Interviewer: The target is an Rha family transcriptional regulator from Acetobacter: MSVACSIIDGLGGTRPAAKQFGLPPSTVQSWKKSGFIPVTRILLVEKITGIPREELRPDLFSRTTQETQG

The starting antibody Fv, numbered sequentially along each chain, is: VH: EVQLVESGGGLVQPGGSLRLSCAASGFTKKLLIVHWVRQAPGKGLEWVAKIFAVIGRTYYADSVKGRFTISADTSKNTAYLQMNSLRAEDTAVYYCSRQSQGAAYRALAYWGQGTLVTVSS VL: DIQMTQSPSSLSASVGDRVTITCRASQDIYDDLAWYQQKPGKAPKLLIYSNDNLQSGVPSRFSGSRSGTDFTLTISSLQPEDFATYYCQQEGYSGRFTFGQGTKVEIK

Modelled complex:
Amino acid sequence: MSVACSIIDGLGGTRPAAKQFGLPPSTVQSWKKSGFIPVTRILLVEKITGIPREELRPDLFSRTTQETQG
Amino acid sequence: EVQLVESGGGLVQPGGSLRLSCAASGFTKKLLIVHWVRQAPGKGLEWVAKIFAVIGRTYYADSVKGRFTISADTSKNTAYLQMNSLRAEDTAVYYCSRQSQGAAYRALAYWGQGTLVTVSS
Amino acid sequence: DIQMTQSPSSLSASVGDRVTITCRASQDIYDDLAWYQQKPGKAPKLLIYSNDNLQSGVPSRFSGSRSGTDFTLTISSLQPEDFATYYCQQEGYSGRFTFGQGTKVEIK
């Protein structure tokens, strides 16, 4: 399951998530289909969910979030 | 309104196990981002672990990796810290804390009152 | 791991004094630093997030600033209720959170 799918399902599904984002359900559903949250919506999703942008789109935001190897 | 209540602390022998719970109210039920932070008596704060429950991702301090497991049950709005192979240096007050939503999203804006874990022979 | 070196370990000041506490990161963390206040027997309280943003309900006498990897918490006019220990924390820049060792502020 993609990060976008996991977040939307965690908010109660497409319609409850859309209400929380203030966006049309069709817009939020498109994120489930694509598997990613568009760059133009990253800050909104970060604010609503508390999930940092580098976890939402690691391909676009490269903070050094490396785990220490043992 | 967010409220966090820790439980499960107590006295345990070295090598023993304990499971801490962090019950939350006022959270968005499926988005549970919880940290455990501990404070040994008379000492400073030490971050222990965090979980992004919705995306299934966990992080641990090196001092506890391999011994502690953070988990969450989003249906109960509760996070857990399973502590195995306990040592005297694990003696501390354990706080659960939640990352903020909104502008302070990385900071730990919500804290419980703490639960004491004592590891002693 | 990113180490946070906090100084001083303790200080004494009078009501009305300007107090500064510093925190140095072992590498660049940009503005990803928070400050917390902890009073005896209580959980920590968030004061400042992202270097210089005041948390809701925190008095404006508290401020944060940054020069490179050196971060400063300033209390412009110390009040009796500011007796506490203060901690800096890097805000998960490396995926992990690290606290400074704390600064105890004592009111004369």
């Amino acid at each position: 399951m993609s990060v976008a799918c996991s977040i939307i399902d965690g908010l109660g599904g497409t319609r409850p998530a859309a209400k929380q984002f203030g966006l049309p359900p069709s817009t939020v559903q498109s994120w489930k289909k694509s598997g990613f949250i568009p760059v133009t919506r990253i800050l909104l999703v970060e604010k609503i969910t508390g999930i940092p942008r580098e976890e939402l789109r690691p391909d676009l935001f490269s903070r050094t979030t490396q785990e220490t190897q043992g | 309104e967010v409220q966090l209540v820790e439980s499960g602390g107590g006295l345990v022998q070295p090598g023993g196990s304990l499971r801490l719970s962090c019950a939350a109210s006022g959270f968005t039920k499926k988005l549970l981002i919880v940290h455990w932070v501990r404070q040994a008596p008379g000492k400073g704060l030490e971050w222990v672990a965090k979980i992004f429950a919705v995306i299934g991702r966990t992080y641990y301090a090196d001092s506890v990796k391999g011994r502690f497991t953070i988990s969450a049950d989003t249906s109960k709005n509760t996070a857990y810290l399973q502590m195995n192979s306990l040592r005297a240096e694990d003696t501390a007050v354990y706080y659960c804390s939640r990352q903020s939503q909104g502008a302070a999203y990385r900071a730990l804006a919500y804290w419980g009152q703490g639960t004491l874990v004592t590891v002693s022979s | 791991d990113i180490q946070m070196t906090q100084s001083p370990s303790s200080l004494s000041a009078s009501v009305g004094d300007r107090v500064t506490i510093t925190c140095r990161a072992s590498q660049d963390i940009y503005d990803d630093l928070a400050w917390y206040q902890q009073k005896p027997g209580k959980a920590p309280k968030l004061l400042i997030y992202s270097n210089d943003n005041l948390q809701s309900g925190v008095p404006s006498r508290f401020s944060g600033s940054r020069s490179g990897t050196d971060f400063t918490l300033t209390i412009s006019s110390l009040q009796p209720e500011d007796f506490a220990t203060y901690y800096c924390q890097q805000e998960g820049y490396s995926g992990r959170f690290t606290f400074g060792q704390g600064t105890k502020v004592e009111i004369k």

Designer: Every structure and effect described here rests on computational prediction, not measurement.

Interviewer: Where does heavy Y59R+Q101M land relative to the start?

Designer: Below it in the predictions, so the start remains the incumbent. Heavy Tyr59 hydrogen-bonds to target Glu55, and heavy Gln101 to the backbone of target Ile48. Methionine's side chain cannot donate that bond, but the mutant's placement is too uncertain to assign blame.

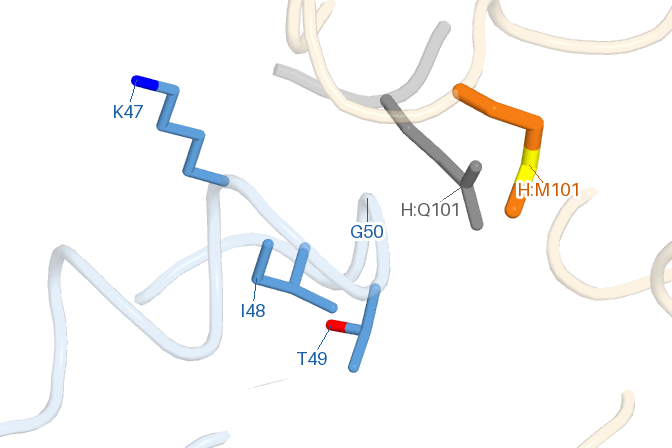
Heavy Q101M near target Ile48, with the old side chain gray, the new orange and target residues blue. The close-ups each come from a single predicted structure, whose polar contacts are dashed; some don't hold up in repeat predictions, and the text doesn't count them.

Interviewer: How does predicted affinity change with heavy I55L+S100H+Y105R?

Designer: It rises, making this the incumbent. Heavy Leu55 keeps isoleucine's contact with target Ile7 and adds Val3, plausibly covering that hydrophobic patch better. Heavy His100 and Arg105 find no stable partner, and heavy Tyr105's hydrogen bonds to target Glu46 and Arg53 disappear, as does heavy Gln101's bond. Leucine may explain the gain, but it isn't tested alone.

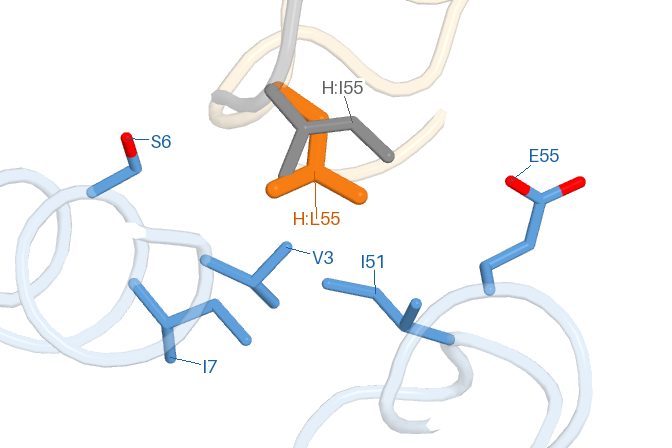
Heavy I55L near target Val3 and Ile7.

Interviewer: Could heavy K30N+G102W with light Y93L boost binding?

Designer: No, predicted binding stays about level, and the incumbent stays. Heavy Trp102 rests against target Lys47 and Ile48, which glycine only grazes, but light Leu93 loses tyrosine's hydrogen bond to target Thr64. The binder shifts, and gains and losses may cancel.

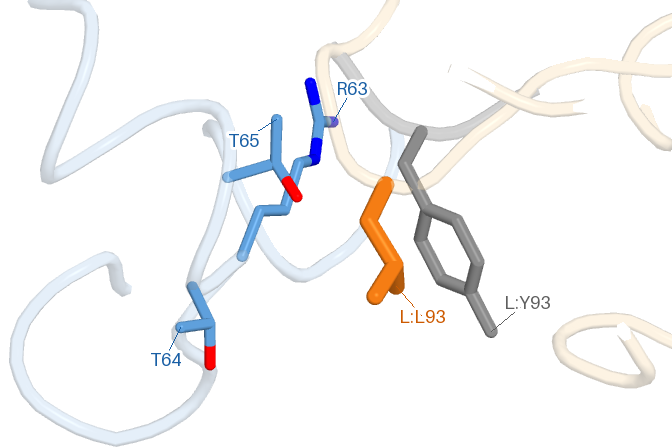
Light Y93L near target Arg63, Thr64 and Thr65.

Interviewer: How would you classify heavy G102L with light Y93D+R96P?

Designer: Strongly detrimental to predicted affinity, with no reliable placement. Aspartate removes the light Tyr93 ring that lies against target Arg63 and Thr65. Heavy Gly102 and light Arg96 make little contact, so replacing them may instead disturb loop shape.

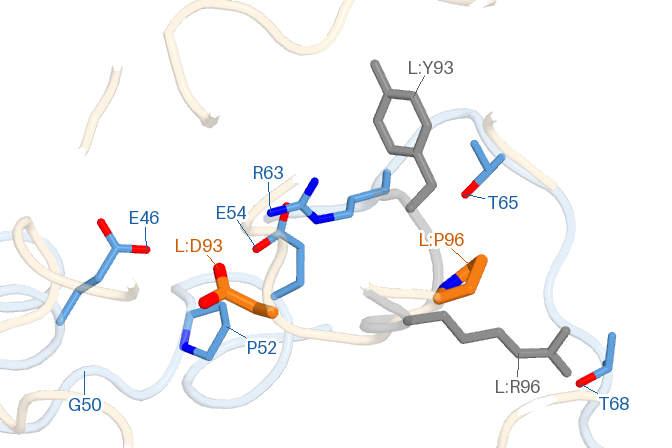
Light Y93D+R96P laid onto the incumbent's pose, near target Glu54, Arg63 and Thr65.

Interviewer: Which binds more tightly, heavy V54S+R106E or the incumbent?

Designer: The incumbent, by a wide predicted margin. Heavy Val54 sits against target Ser6 and Ile7, and heavy Arg106 against target Pro52. Losing that packing could hurt, but the mutant's own contacts are unresolved.

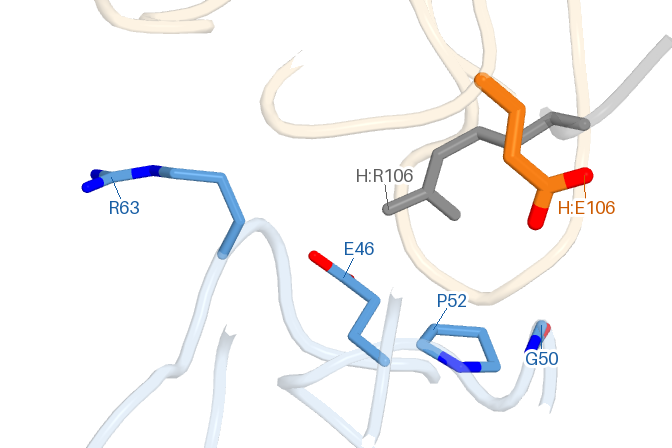
Heavy R106E near target Pro52 and Arg63.

Interviewer: Does heavy R57L+Q99M favour or disfavour binding?

Designer: It strongly disfavours predicted binding. Heavy Arg57 forms a salt bridge with target Glu55, which leucine cannot, while heavy Gln99 only brushes target Gly50. I suspect the lost charge, though no dependable structure emerges.

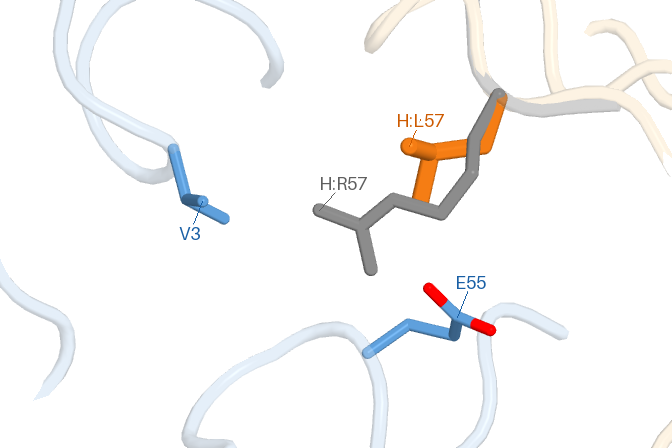
Heavy R57L laid onto the incumbent's pose, near target Val3 and Glu55.

Interviewer: Where does heavy A104W with light Y93H+S94N land?

Designer: Far below the incumbent in the predictions, without a clear binding position. Heavy Ala104 and light Ser94 only skim the target, so larger residues might crowd it, and histidine may poorly replace light Tyr93's packing.

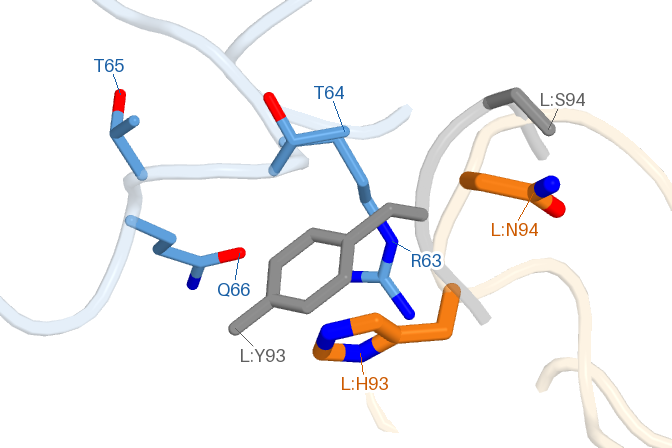
Light Y93H+S94N near target Arg63 through Gln66.

Interviewer: What happens to predicted affinity with heavy F52Y and light Y93P?

Designer: It rises, and both mutations carry forward. Heavy Tyr52 keeps a ring against target Pro52 and Glu55 but loses Ile51. Light Pro93 rests only on target Thr64, without tyrosine's hydrogen bond, and heavy Arg106 leaves target Pro52. These contacts don't explain the gain.

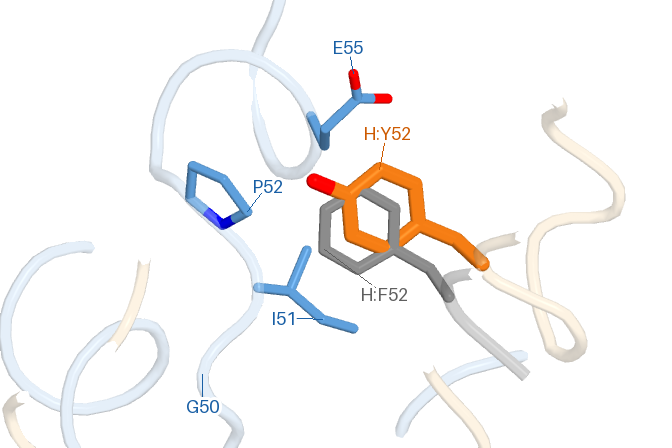
Heavy F52Y near target Ile51, Pro52 and Glu55.

Interviewer: Could heavy R57K with light G95R strengthen binding?

Designer: No, it is expected to weaken binding greatly. Heavy Lys57 keeps the salt bridge to target Glu55 but loses arginine's hydrogen bond to that residue's backbone. Light Arg95 adds its own bridge to the same glutamate, yet the binder shifts and heavy Leu31 leaves target Thr49. Extra charge pairing apparently doesn't compensate.

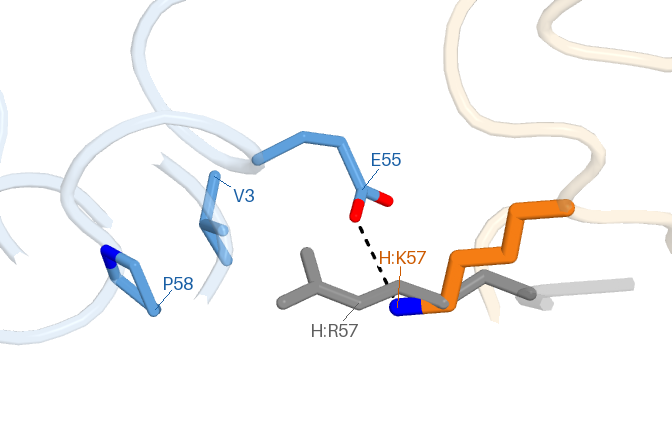
Heavy R57K near target Val3, Glu55 and Pro58.

Interviewer: Is heavy K30N+R106E enhancing, neutral or detrimental?

Designer: Enhancing, as modelled, and it becomes the incumbent. Heavy Asn30 trades lysine's hydrogen bond to target Gln20 for packing against target Gly10. Heavy Glu106 has no lasting contact, but the change removes a positive charge near target Arg63. Heavy Arg105 takes over the salt bridge to target Glu54 and meets Pro52, while heavy Gln99 bonds to target Gly50's backbone. Relieved repulsion may help, but both mutations appear in earlier mutants that bring no gain, so context seems to matter.

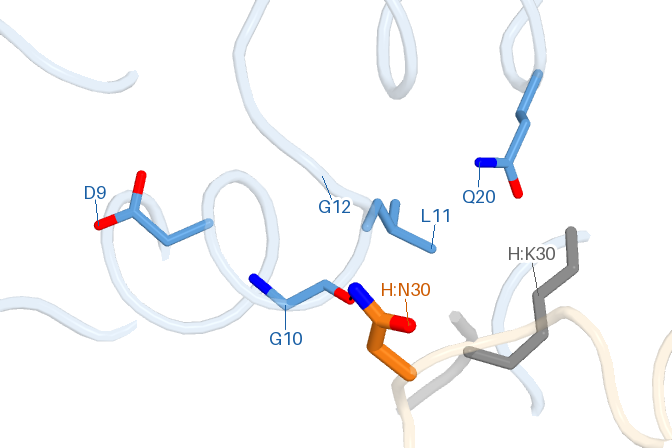
Heavy K30N near target Gly10 and Gln20.

Interviewer: Between heavy G102Q+R105K and the incumbent, which binds tighter?

Designer: The incumbent is predicted to, by far. Heavy Gln102 loses glycine's backbone hydrogen bond to target Lys47, and heavy Lys105 loses arginine's contacts with target Pro52 and Glu54. Glycine's flexibility or arginine's broader charged group may matter here.

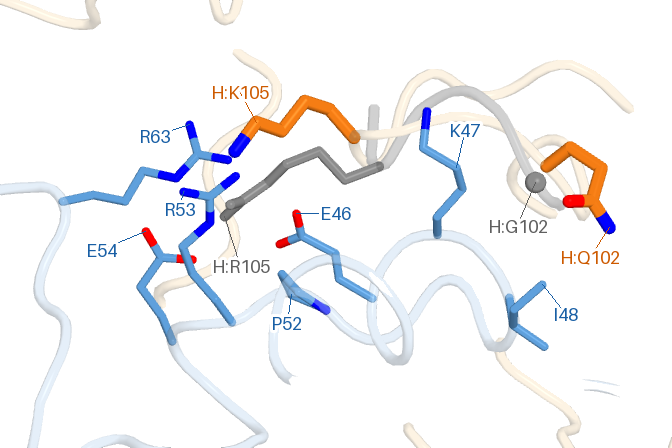
Heavy G102Q+R105K near target Lys47, Pro52 and Glu54.

Interviewer: Is binding favoured by heavy Y52F with light F97W?

Designer: It is heavily disfavoured in the predictions. Heavy Phe52 touches target Pro52 and Glu55 as tyrosine does, and neither residue at light 97 steadily engages the target. Heavy Gln99 loses its bond to target Gly50, suggesting an indirect effect of either mutation.

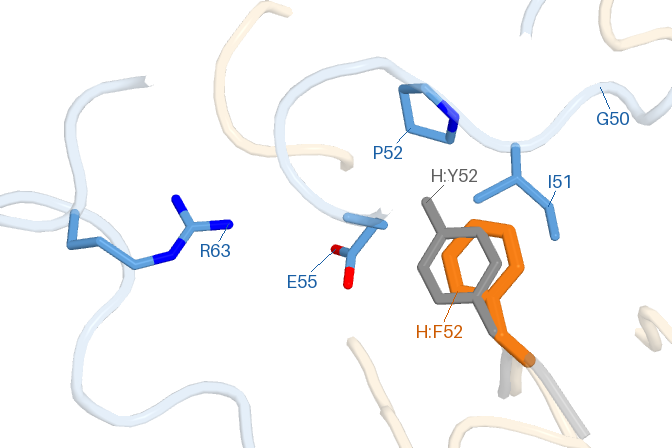
Heavy Y52F near target Pro52 and Glu55.

Interviewer: Where does heavy R57K with light G95R land against the present incumbent?

Designer: Below it in predicted affinity. Heavy Lys57 again keeps the salt bridge but loses the backbone bond to target Glu55, and light Arg95 now finds no stable partner. The binder shifts, and target Arg63 switches its salt bridge from light Glu91 to light Asp32.

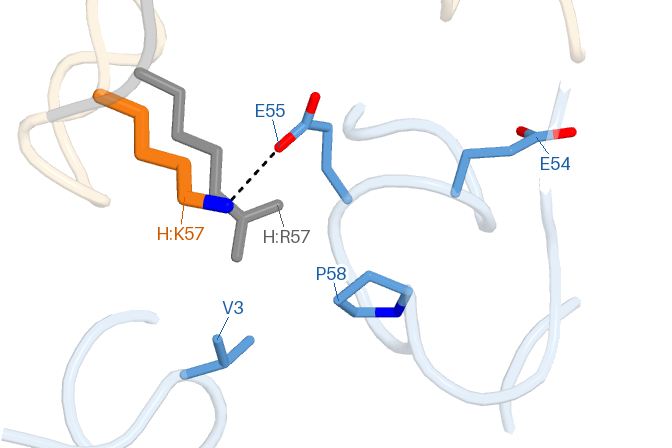
Heavy R57K near target Glu54 and Glu55.

Interviewer: Describe the change in predicted affinity with heavy K29N+Y59R.

Designer: It falls sharply. Heavy Asn29 gains contact with target Leu11, and heavy Arg59 replaces tyrosine's hydrogen bond and packing at target Glu55 with a salt bridge. Heavy Gln99 also loses its bond to target Gly50. With heavy Arg57 already serving that glutamate, tyrosine may suit it better than another positive charge.

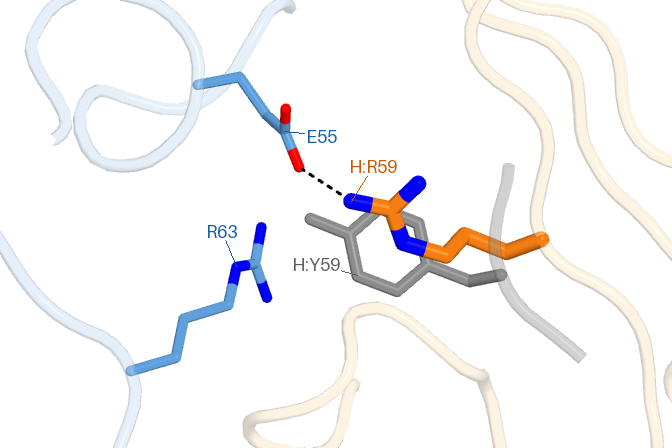
Heavy Y59R near target Glu55 and Arg63.

Interviewer: Could heavy Y59R+H100G improve binding?

Designer: No, computed binding drops steeply, and the placement is uncertain. Heavy Tyr59 is again unavailable to target Glu55. Heavy His100 has no regular target contact, but glycine there might loosen the loop.

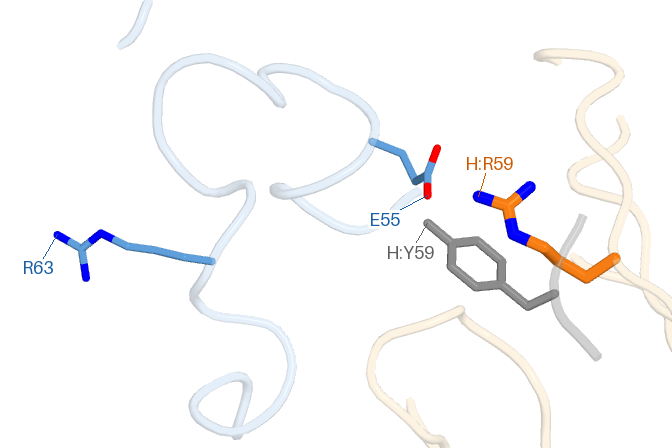
Heavy Y59R with target Glu55 and Arg63.

Interviewer: How do you classify heavy Y59R+H100G with light N53T?

Designer: Severely detrimental in the predictions, again with no trustworthy structure. Light Asn53 has no consistent target partner, and threonine there doesn't rescue the heavy pair.

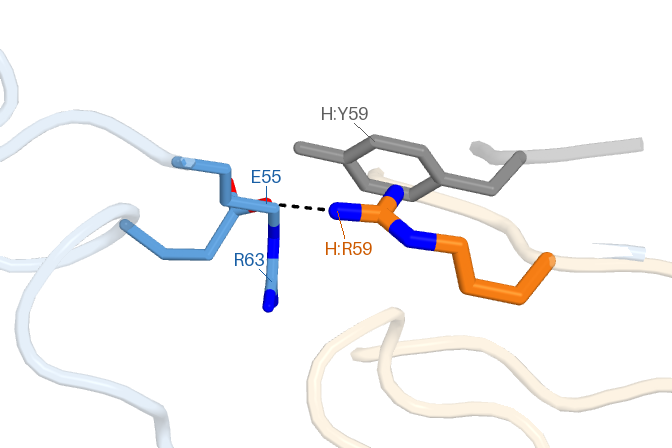
Heavy Y59R beside target Glu55 and Arg63.

Interviewer: Which holds the target more tightly, heavy Y59M+G102V+R105L or the incumbent?

Designer: The incumbent, with much stronger predicted binding. Hydrophobic residues replace the binder's partners for target Glu55, Lys47 and Glu54. Lost polar bonds are a plausible cause, although the mutant cannot be placed reliably.

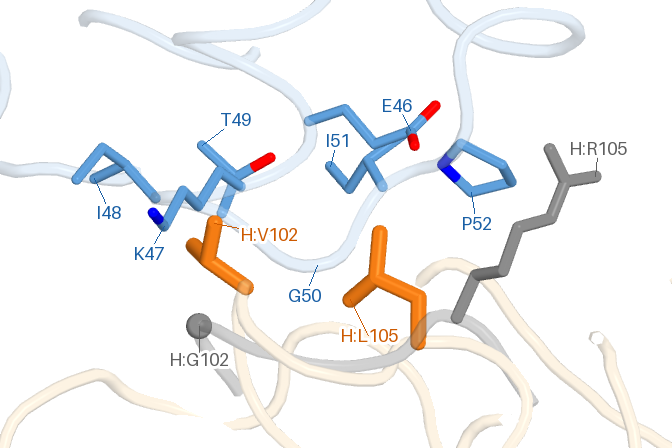
Heavy G102V+R105L laid onto the incumbent's pose, near target Lys47 and Pro52.

Interviewer: Which design is best overall?

Designer: The one carrying heavy K30N+F52Y+I55L+S100H+Y105R+R106E and light Y93P. Its predicted binding is far better than the start's, with moderate confidence in the interface: VH: EVQLVESGGGLVQPGGSLRLSCAASGFTKNLLIVHWVRQAPGKGLEWVAKIYAVLGRTYYADSVKGRFTISADTSKNTAYLQMNSLRAEDTAVYYCSRQHQGAAREALAYWGQGTLVTVSS VL: DIQMTQSPSSLSASVGDRVTITCRASQDIYDDLAWYQQKPGKAPKLLIYSNDNLQSGVPSRFSGSRSGTDFTLTISSLQPEDFATYYCQQEGPSGRFTFGQGTKVEIK

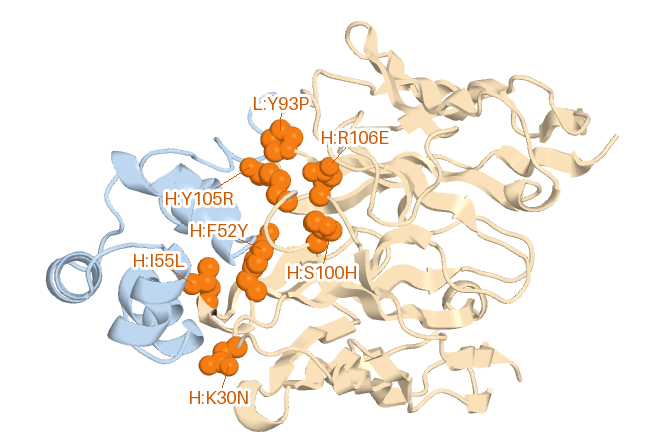
The final complex, with the target pale blue, the binder pale orange and side chains differing from the start as orange spheres.

Interviewer: What does this target want from a binder?

Designer: The predictions favour leucines on its hydrophobic surface: heavy Leu55 against target Val3, Ile7 and Ile51, and heavy Leu31 against target Gly10, Leu11 and Thr49. Around target Glu55, they favour heavy Tyr52 for packing, heavy Tyr59 for packing and hydrogen bonding, and heavy Arg57 for both a salt bridge and a backbone bond. Heavy Gln99 and Gly102 bond to the target's backbone, while heavy Arg105 pairs with target Glu54 and light Glu91 with target Arg63.

Because the mutations come in groups, individual preferences remain inferences. Still, the predictions argue against replacing heavy Tyr59, swapping heavy Arg57 or Arg105 for lysine, or adding salt bridges at the expense of existing packing and hydrogen bonds.